Fitting a nanobody to a YkgJ family protein

The chemical problem at this site is to cover greasy and aromatic side chains while accommodating the acidic groups that lie among them. Burying a hydrocarbon is usually favorable, whereas burying a carboxylate costs it the company of water. Our target is a YkgJ family cysteine cluster protein from Anaerobacillus, possibly just one domain of it. All the structures and binding outcomes here come from computation, and none is measured.

The target sequence is: MITFDTNYKQILTNACLHCRDPYFLPANPTFIHAGCCSYSPVLGLFEIYQMIKDGNREYFINTIYNHKAATIKPYEIIIHANVHPQFDQLSLNHLSHIEKADIRLQYSVCQFFEPQKGCGLPGNYKNTTCRSFICLSVEDQLDEQRKSQLKKWNTLIYQEVKTFVKQHRKALQSFGMNLQTDVQSVLNYLEVEGSKN

The starting nanobody is: EVQLQASGGGFVQPGGSLRLSCAASGSTSRFFIIGWFRQAPGKEREFVSAIIIFGAEESYYADSVKGRFTISRDNSKNTVYLQMNSLRAEDTATYYCAPSARLLSSEGYKYWGQGTQVTVSS

This is the structural model for those sequences.
């Protein structure tokens, strides 16, 4: 069963509470089973804007920008997944780049994943992919009407963020502002955009 | 069912270039990985390239194409591209794109379309 959350513009399923997808299994059954939450989320201008619009500047700074696993790009932030220490003990020198990457995913858990709860980010702070992703195992069980709704919602979620990011990245670039060199100016810019109702 | 469609194949001379497209009927953000595979007559389907489009974008290549092929995504369109340069006769094959949950698991690449033919011949 999938649900379309109009409050946070996200697609939800309770199937992930008991994930049976064979492709997202951890390397060891004793590891946290995060399912598709094995990857590193990227938070862009739209997600930061949602935090600023909510008045959560301190949350952004303390939980996202200063996260120990953060890599700050000019207009986005990567929060690198936590990799289980046993990955570093593997002898992988004989493997290709893609083989190493595939194995690492089996040892990885998103920093915001909470066992038994799922994602610990508020829905409006999740990036486009995290708000819209439905694995193939769930999608295969949908009838054609629900597959059509899924496609429509994916488009709506993606276009909203793309339009916002394109416009405001261009503006910030023209002002010479970015997250690496002057985070406070970027936040002030986004705060002004939030007051334009 | 087919959710990704490969196109852009054709006839090209050795050393030439082609750009393949993998188009989704909706947003590609609903897919975790999009992979390119190829199959020559009488041979097994083999991995060519993949792009992770969930979270941080990362690209991967088979050794036989590394340095000659480039996979990319156009964020303004729901399309993944495979730019193929310095083409060789051994690149002749039908090329397929498909979504996947894992980088190397062929079981995750189950939604194959008809593909697009690439022929490299003098």
């Amino acid at each position: 069963m999938i649900t379309f959350d109009t409050n946070y513009k996200q697609i939800l399923t309770n199937a992930c509470l008991h994930c049976r997808d064979p492709y997202f299994l951890p390397a060891n059954p004793t590891f946290i089973h995060a399912g598709c939450c094995s990857y590193s989320p990227v938070l862009g201008l739209f997600e930061i804007y949602q935090m600023i619009k909510d008045g959560n500047r301190e949350y952004f700074i303390n939980t996202i920008y200063n996260h120990k696993a953060a890599t700050i790009k000019p207009y986005e932030i990567i929060i690198h997944a936590n990799v289980h220490p046993q990955f570093d003990q593997l002898s992988l020198n004989h493997l290709s780049h893609i083989e190493k990457a595939d194995i690492r995913l089996q040892y990885s858990v998103c920093q915001f994943f909470e066992p038994q709860k799922g994602c610990g980010l508020p829905g409006n702070y999740k990036n486009t992919t995290c708000r819209s992703f439905i694995c193939l195992s769930v999608e295969d069980q949908l009838d054609e009407q629900r597959k059509s709704q899924l496609k429509k919602w994916n488009t709506l979620i993606y276009q909203e963020v793309k339009t916002f990011v394109k416009q405001h990245r261009k503006a910030l670039q023209s002002f010479g502002m970015n997250l690496q060199t002057d985070v406070q100016s970027v936040l002030n810019y986004l705060e002004v955009e939030g007051s334009k109702n | 069912e087919v959710q990704l469609q490969a196109s852009g194949g054709g006839f090209v001379q050795p050393g030439g270039s082609l750009r393949l497209s993998c188009a989704a009927s909706g947003s590609t953000s609903r897919f975790f990985i999009i992979g390119w595979f190829r199959q020559a007559p009488g041979k097994e389907r083999e991995f060519v390239s993949a792009i992770i489009i969930f979270g941080a974008e990362e690209s991967y290549y088979a050794d036989s194409v590394k340095g000659r092929f480039t996979i990319s995504r156009d964020n303004s369109k729901n399309t993944v591209y495979l730019q193929m340069n310095s083409l060789r006769a051994e690149d002749t094959a039908t090329y397929y794109c498909a979504p996947s949950a894992r980088l190397l698991s062929s079981e995750g690449y189950k939604y194959w379309g008809q593909g697009t033919q690439v022929t490299v011949s003098s």

Numbering runs sequentially along each chain, without an antibody scheme. Of the binder's three recognition loops, CDR1 and CDR2 meet an aromatic patch around target Tyr39 and Phe133. CDR3 spans the target's Tyr23 loop, its helix bearing Ile98 and Asp102, and its Leu136. Substitutions always refer to the binder, and the starting design is our first running best.

Trial 1 makes Ser29Thr and Gly108Ala, and the design scores level with the running best. In CDR1, Thr29 loses the serine's faint contacts. In CDR3, the new methyl group of Ala108 rests on target Tyr23, but brings no net gain. Neither is kept.

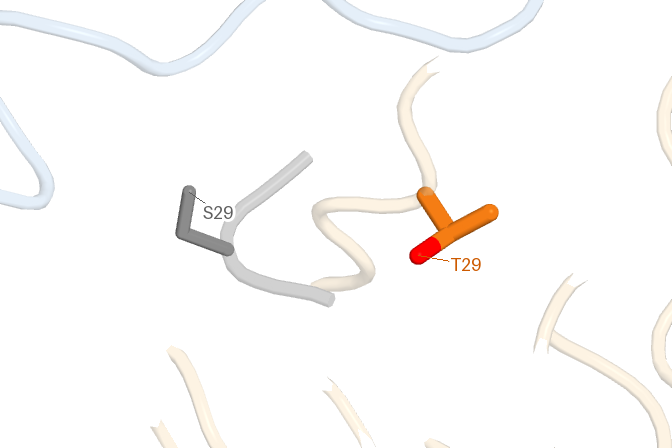
Ser29Thr with the old binder overlaid on the new pose, the old side chain gray and the new orange; target residues, blue in these close-ups, are too distant to appear. These views use one predicted model apiece and draw its polar contacts as dashes; the text follows the consensus of the predictions, so the two can differ.

Trial 2, Arg102Thr with Tyr111Phe, is predicted to impair binding. The long arginine hydrogen-bonds to the backbone of target Tyr23 and Leu25, while threonine only lies against Tyr23. Removing the hydroxyl of binder Tyr111 costs its hydrogen bond to target Asp140 and loosens its contact with Leu136. Either loss could be responsible, and both substitutions are dropped.

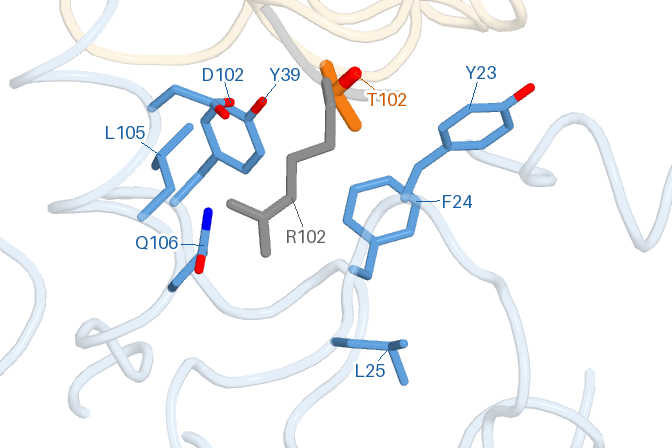
Arg102Thr beside target Tyr23, Phe24, Leu25 and Gln106.

In trial 3, Gly26Ser and Ser105Val leave predicted binding about the same. Ser26 grazes target Thr155, and Val105 sits more fully on target Tyr23 than serine does. Elsewhere, a backbone hydrogen bond to target Thr129 appears and one to Ser40 disappears, perhaps an even trade. The running best stands.

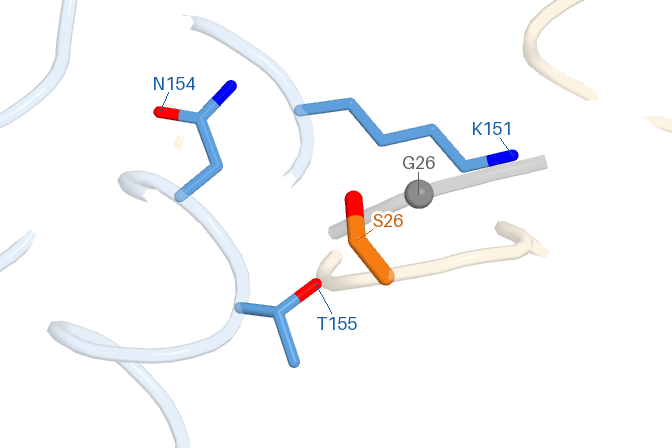
Gly26Ser near target Lys151, Asn154 and Thr155.

Trial 4 brings Gly26Gln and Glu107Ile, with a neutral predicted effect, so neither is retained. Gln26 reaches target Lys151, which glycine cannot. Ile107 preserves the glutamate's contacts with target Tyr23, including a hydrogen bond made through the binder's backbone, suggesting that the charge is dispensable.

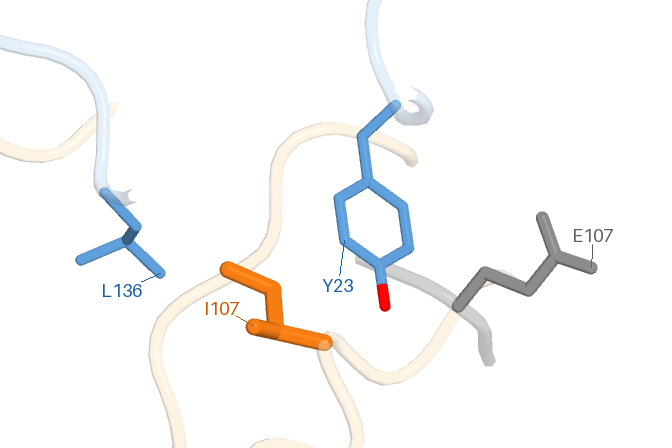
Glu107Ile near target Tyr23 and Leu136, with the old binder overlaid on the new pose.

With Gly26Ser and Phe32Asn, trial 5 is about as likely to bind, by the model. Ser26 only brushes target Lys151. Asn32, although smaller and polar, touches the same target Phe24, Tyr39 and Phe133 as phenylalanine, so this aromatic patch apparently does not demand a ring here. We keep the starting design.

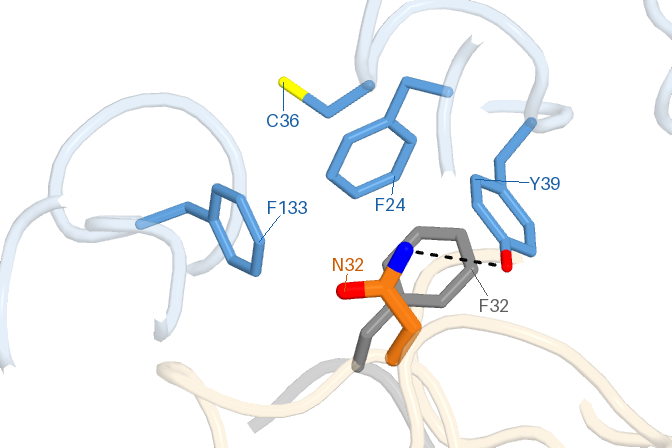
Phe32Asn among target Phe24, Cys36, Tyr39 and Phe133.

Trial 6 pairs Ala101Asn with Gly108Ser in CDR3 and scores above the running best. Asn101 keeps the alanine's contact with target Phe24 but gives up Tyr23, while Ser108 settles against that tyrosine, which glycine hardly reaches. Alanine at 108 also makes this contact without a gain, so the contacts do not fully explain the result. Both substitutions go forward.

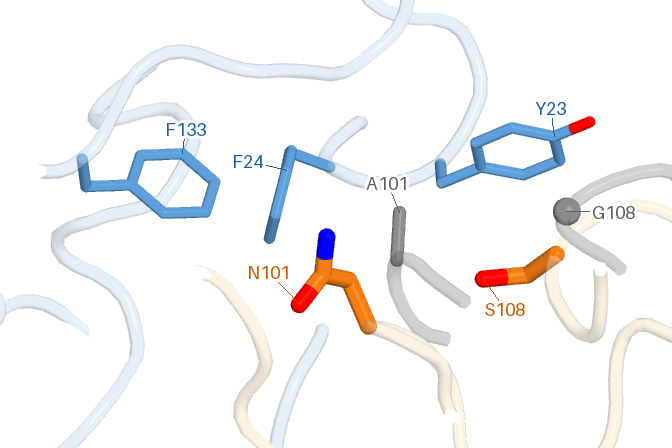
Ala101Asn and Gly108Ser beside target Tyr23, Phe24 and Phe133.

For trial 7, Phe54Leu and Asn101Asp, the predicted effect is negligible. In CDR2, Leu54 maintains the packing on target Tyr39 and Thr129 and adds Phe133. Asp101 gains a hydrogen bond to the backbone of target Leu136, but brings its negative charge near target Asp21. Attraction and repulsion may cancel, and the pair is set aside.

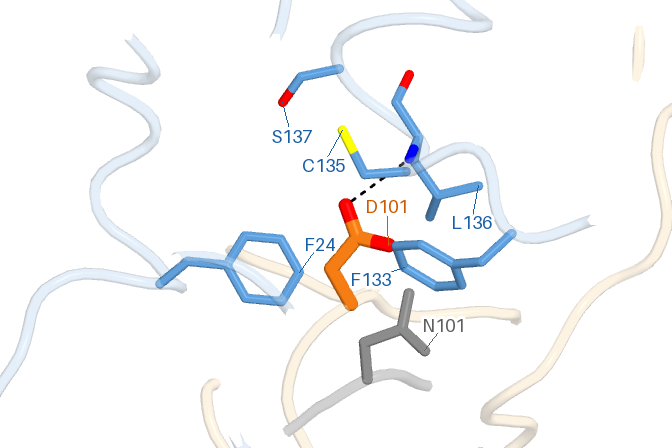
Asn101Asp near target Phe24, Cys135 and Leu136.

Trial 8, Ser100Gly with Leu104Ser, is predicted to improve binding greatly. Like leucine, Ser104 lies against target Ile98 and Glu99, but it hydrogen-bonds to target Asp102 through both side chain and backbone, where leucine merely presses against it. A hydroxyl plausibly suits that carboxylate better than a hydrocarbon does. Position 100 has no lasting target contact either way, though glycine may help the loop bend, so we cannot divide the credit. This becomes the running best.

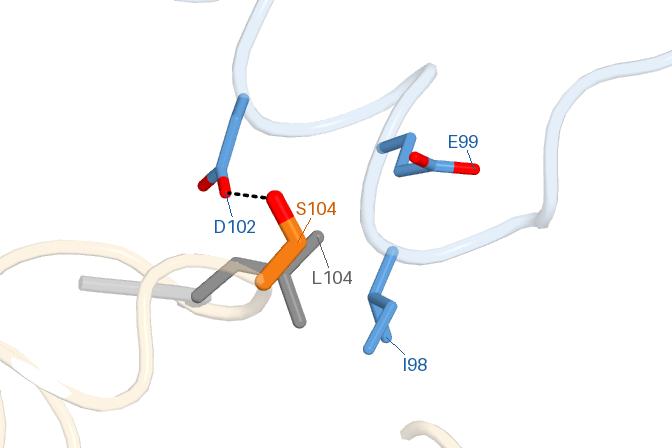
Leu104Ser against target Ile98, Glu99 and Asp102.

Trial 9 introduces Leu103Val and Ser104Phe, and scores far below the running best. Val103 retains the leucine's packing on target Ile98 and its backbone hydrogen bond to Asp102. Phe104 keeps its own backbone bond to that aspartate, but has no hydroxyl to offer. This fits a preference for a small hydrogen-bond donor at 104, although the shorter valine may contribute. Both are discarded.

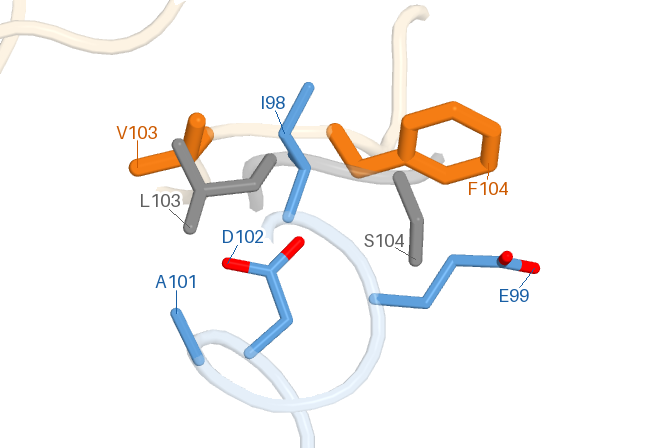
Leu103Val and Ser104Phe along target Ile98, Glu99, Ala101 and Asp102.

In trial 10, the predicted effect of Arg30Trp and Phe32Tyr is negative. Trp30 lies on target Asn154 and Tyr158, replacing the arginine's glancing contacts. Tyr32 finds a hydrogen bond to target Ser132 and stays on Phe133, but leaves Phe24, Cys36 and Tyr39. The new contacts may not repay leaving that patch, and the running best is unchanged.

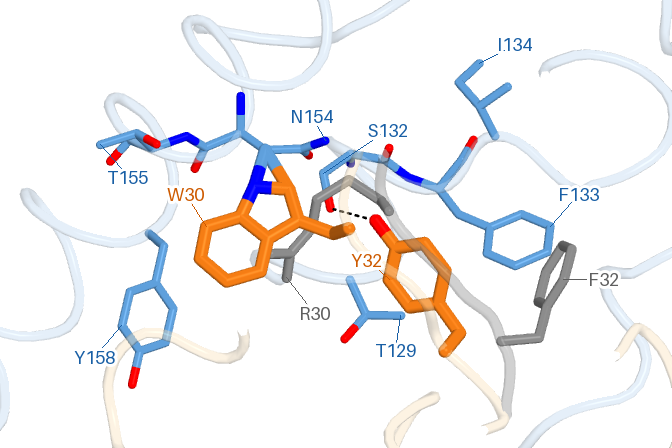
Arg30Trp and Phe32Tyr near target Ser132, Phe133, Asn154 and Tyr158, with the old binder overlaid on the new pose.

Trial 11, Thr28Ile with Ser29Asn, scores about even with the running best. Neither original residue holds a steady contact. Ile28 also stays clear of the target, while Asn29 reaches target Tyr158. This stretch of CDR1 seems peripheral, and neither substitution is adopted.

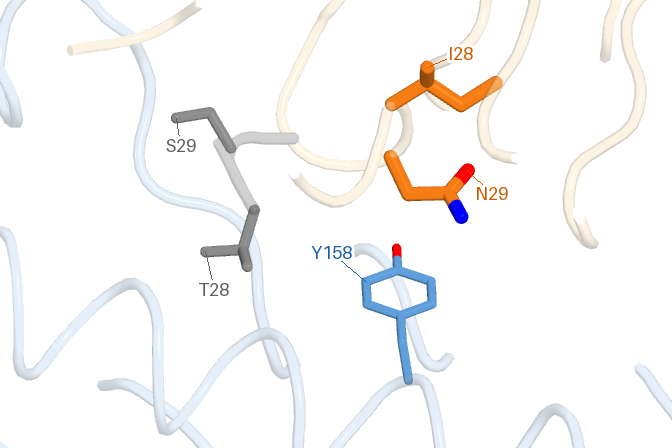
Thr28Ile and Ser29Asn with target Tyr158, the old binder overlaid on the new pose.

Phe31Arg and Ser105Leu make the trial 12 design much less likely to bind, by the model. Arg31 exchanges the ring's packing on target Leu136 for a salt bridge to Glu139, possibly a poor bargain, since water competes for charged groups. Leu105 leans on target Tyr23, as the tolerated valine does in trial 3, though its extra bulk could matter. The binder's backbone bond to target Ser40 is lost too. We keep neither.

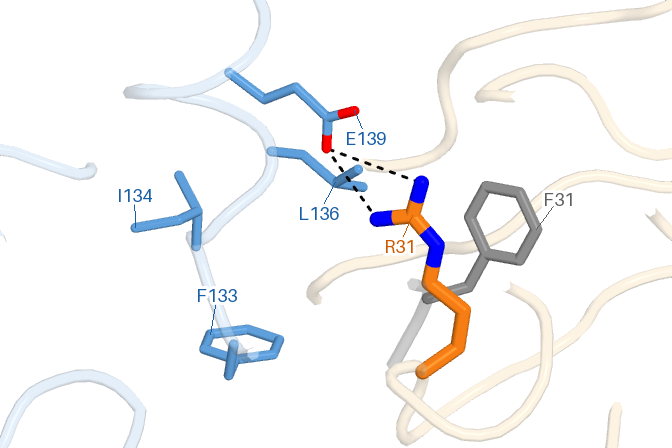
Phe31Arg near target Phe133, Leu136 and Glu139.

Trial 13 combines Phe31Tyr and Asn101Arg, with no clear change in predicted binding. Tyr31 preserves the ring contact with target Leu136. Arg101 stays on target Tyr23, adds Phe24 and forms a salt bridge with Asp21, yet this charge pairing yields no overall advantage. The running best stays.

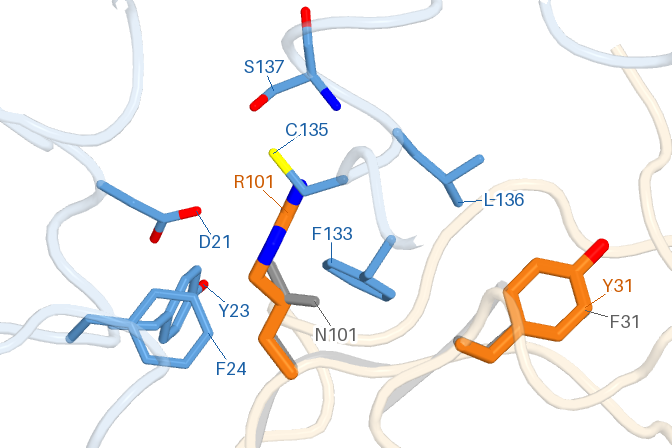
Phe31Tyr and Asn101Arg near target Asp21, Tyr23, Phe24 and Leu136.

Trial 14, Leu103Asn with Tyr111Met, is predicted to impair binding severely. Asn103 loses both the packing on target Ile98 and the backbone bond to Asp102. Met111 abandons target Leu136 and Asp140, and the whole binder shifts. CDR3 has probably lost anchors at both positions, and the pair is rejected.

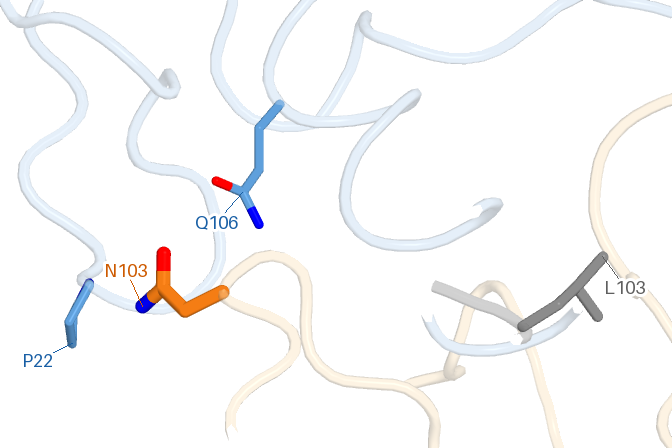
Leu103Asn near target Pro22 and Gln106, with the old binder overlaid on the new pose.

For Asn101Asp and Ser108Gly in trial 15, the predicted effect is strongly negative. Asp101 leaves target Tyr23 for Phe24, Cys135 and Leu136, and Gly108 scarcely reaches the tyrosine that serine covers. Aspartate is tolerated in trial 7, which casts suspicion on the glycine, although the surrounding sequence differs. Uncovering Tyr23 from both positions may be the cost. Neither goes forward.

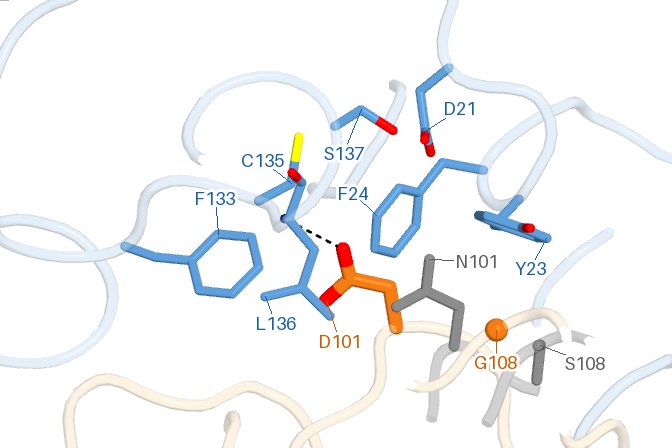
Asn101Asp and Ser108Gly around target Asp21, Tyr23, Phe24 and Leu136.

Trial 16 makes Thr28Trp and Phe32Trp, and scores below the running best. Trp28, like threonine, finds no stable target contact. Trp32 holds target Cys36, Tyr39 and Phe133 but loses Phe24. Considered alongside asparagine and tyrosine, this suggests limited room for anything larger than phenylalanine at 32, though none is tested alone. Both are dropped.

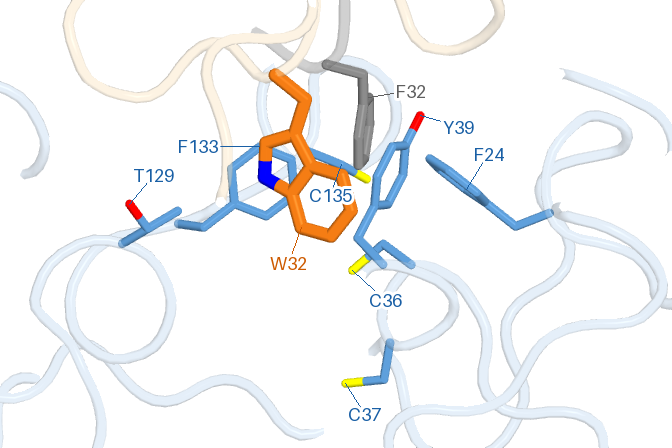
Phe32Trp among target Phe24, Cys36, Tyr39 and Phe133.

The overall best is the trial 8 design, carrying Ser100Gly, Ala101Asn, Leu104Ser and Gly108Ser. It scores far above the start, and its interface is predicted with confidence.

Its sequence is: EVQLQASGGGFVQPGGSLRLSCAASGSTSRFFIIGWFRQAPGKEREFVSAIIIFGAEESYYADSVKGRFTISRDNSKNTVYLQMNSLRAEDTATYYCAPGNRLSSSESYKYWGQGTQVTVSS

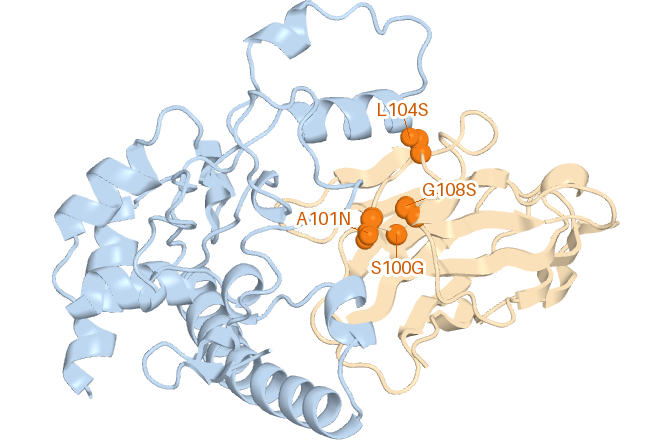
The final complex, with the target pale blue, the binder pale orange and the side chains that differ from the start as orange spheres.

So what does this target want? With the caution that every substitution comes paired with another, the predictions favor a CDR3 that matches greasy and acidic neighbors separately: leucine at 103 on target Ile98, and a small hydroxyl at 104 for target Asp102, preceded by glycine at 100. They favor binder Arg102 and Ser108 around target Tyr23, and Tyr111 joining target Leu136 to Asp140. On the other loops, they favor a ring at 31 against target Leu136, a hydrophobic residue at 54 against target Tyr39, and nothing larger than phenylalanine at 32. Binder positions 26, 29, 101 and 107 appear more forgiving. The designs to avoid, by these predictions, put hydrophobic bulk at 104, strip the hydrogen-bonding groups from 102 or 111, return 108 to glycine, or trade the packing at 31 or 103 for a charged or polar side chain.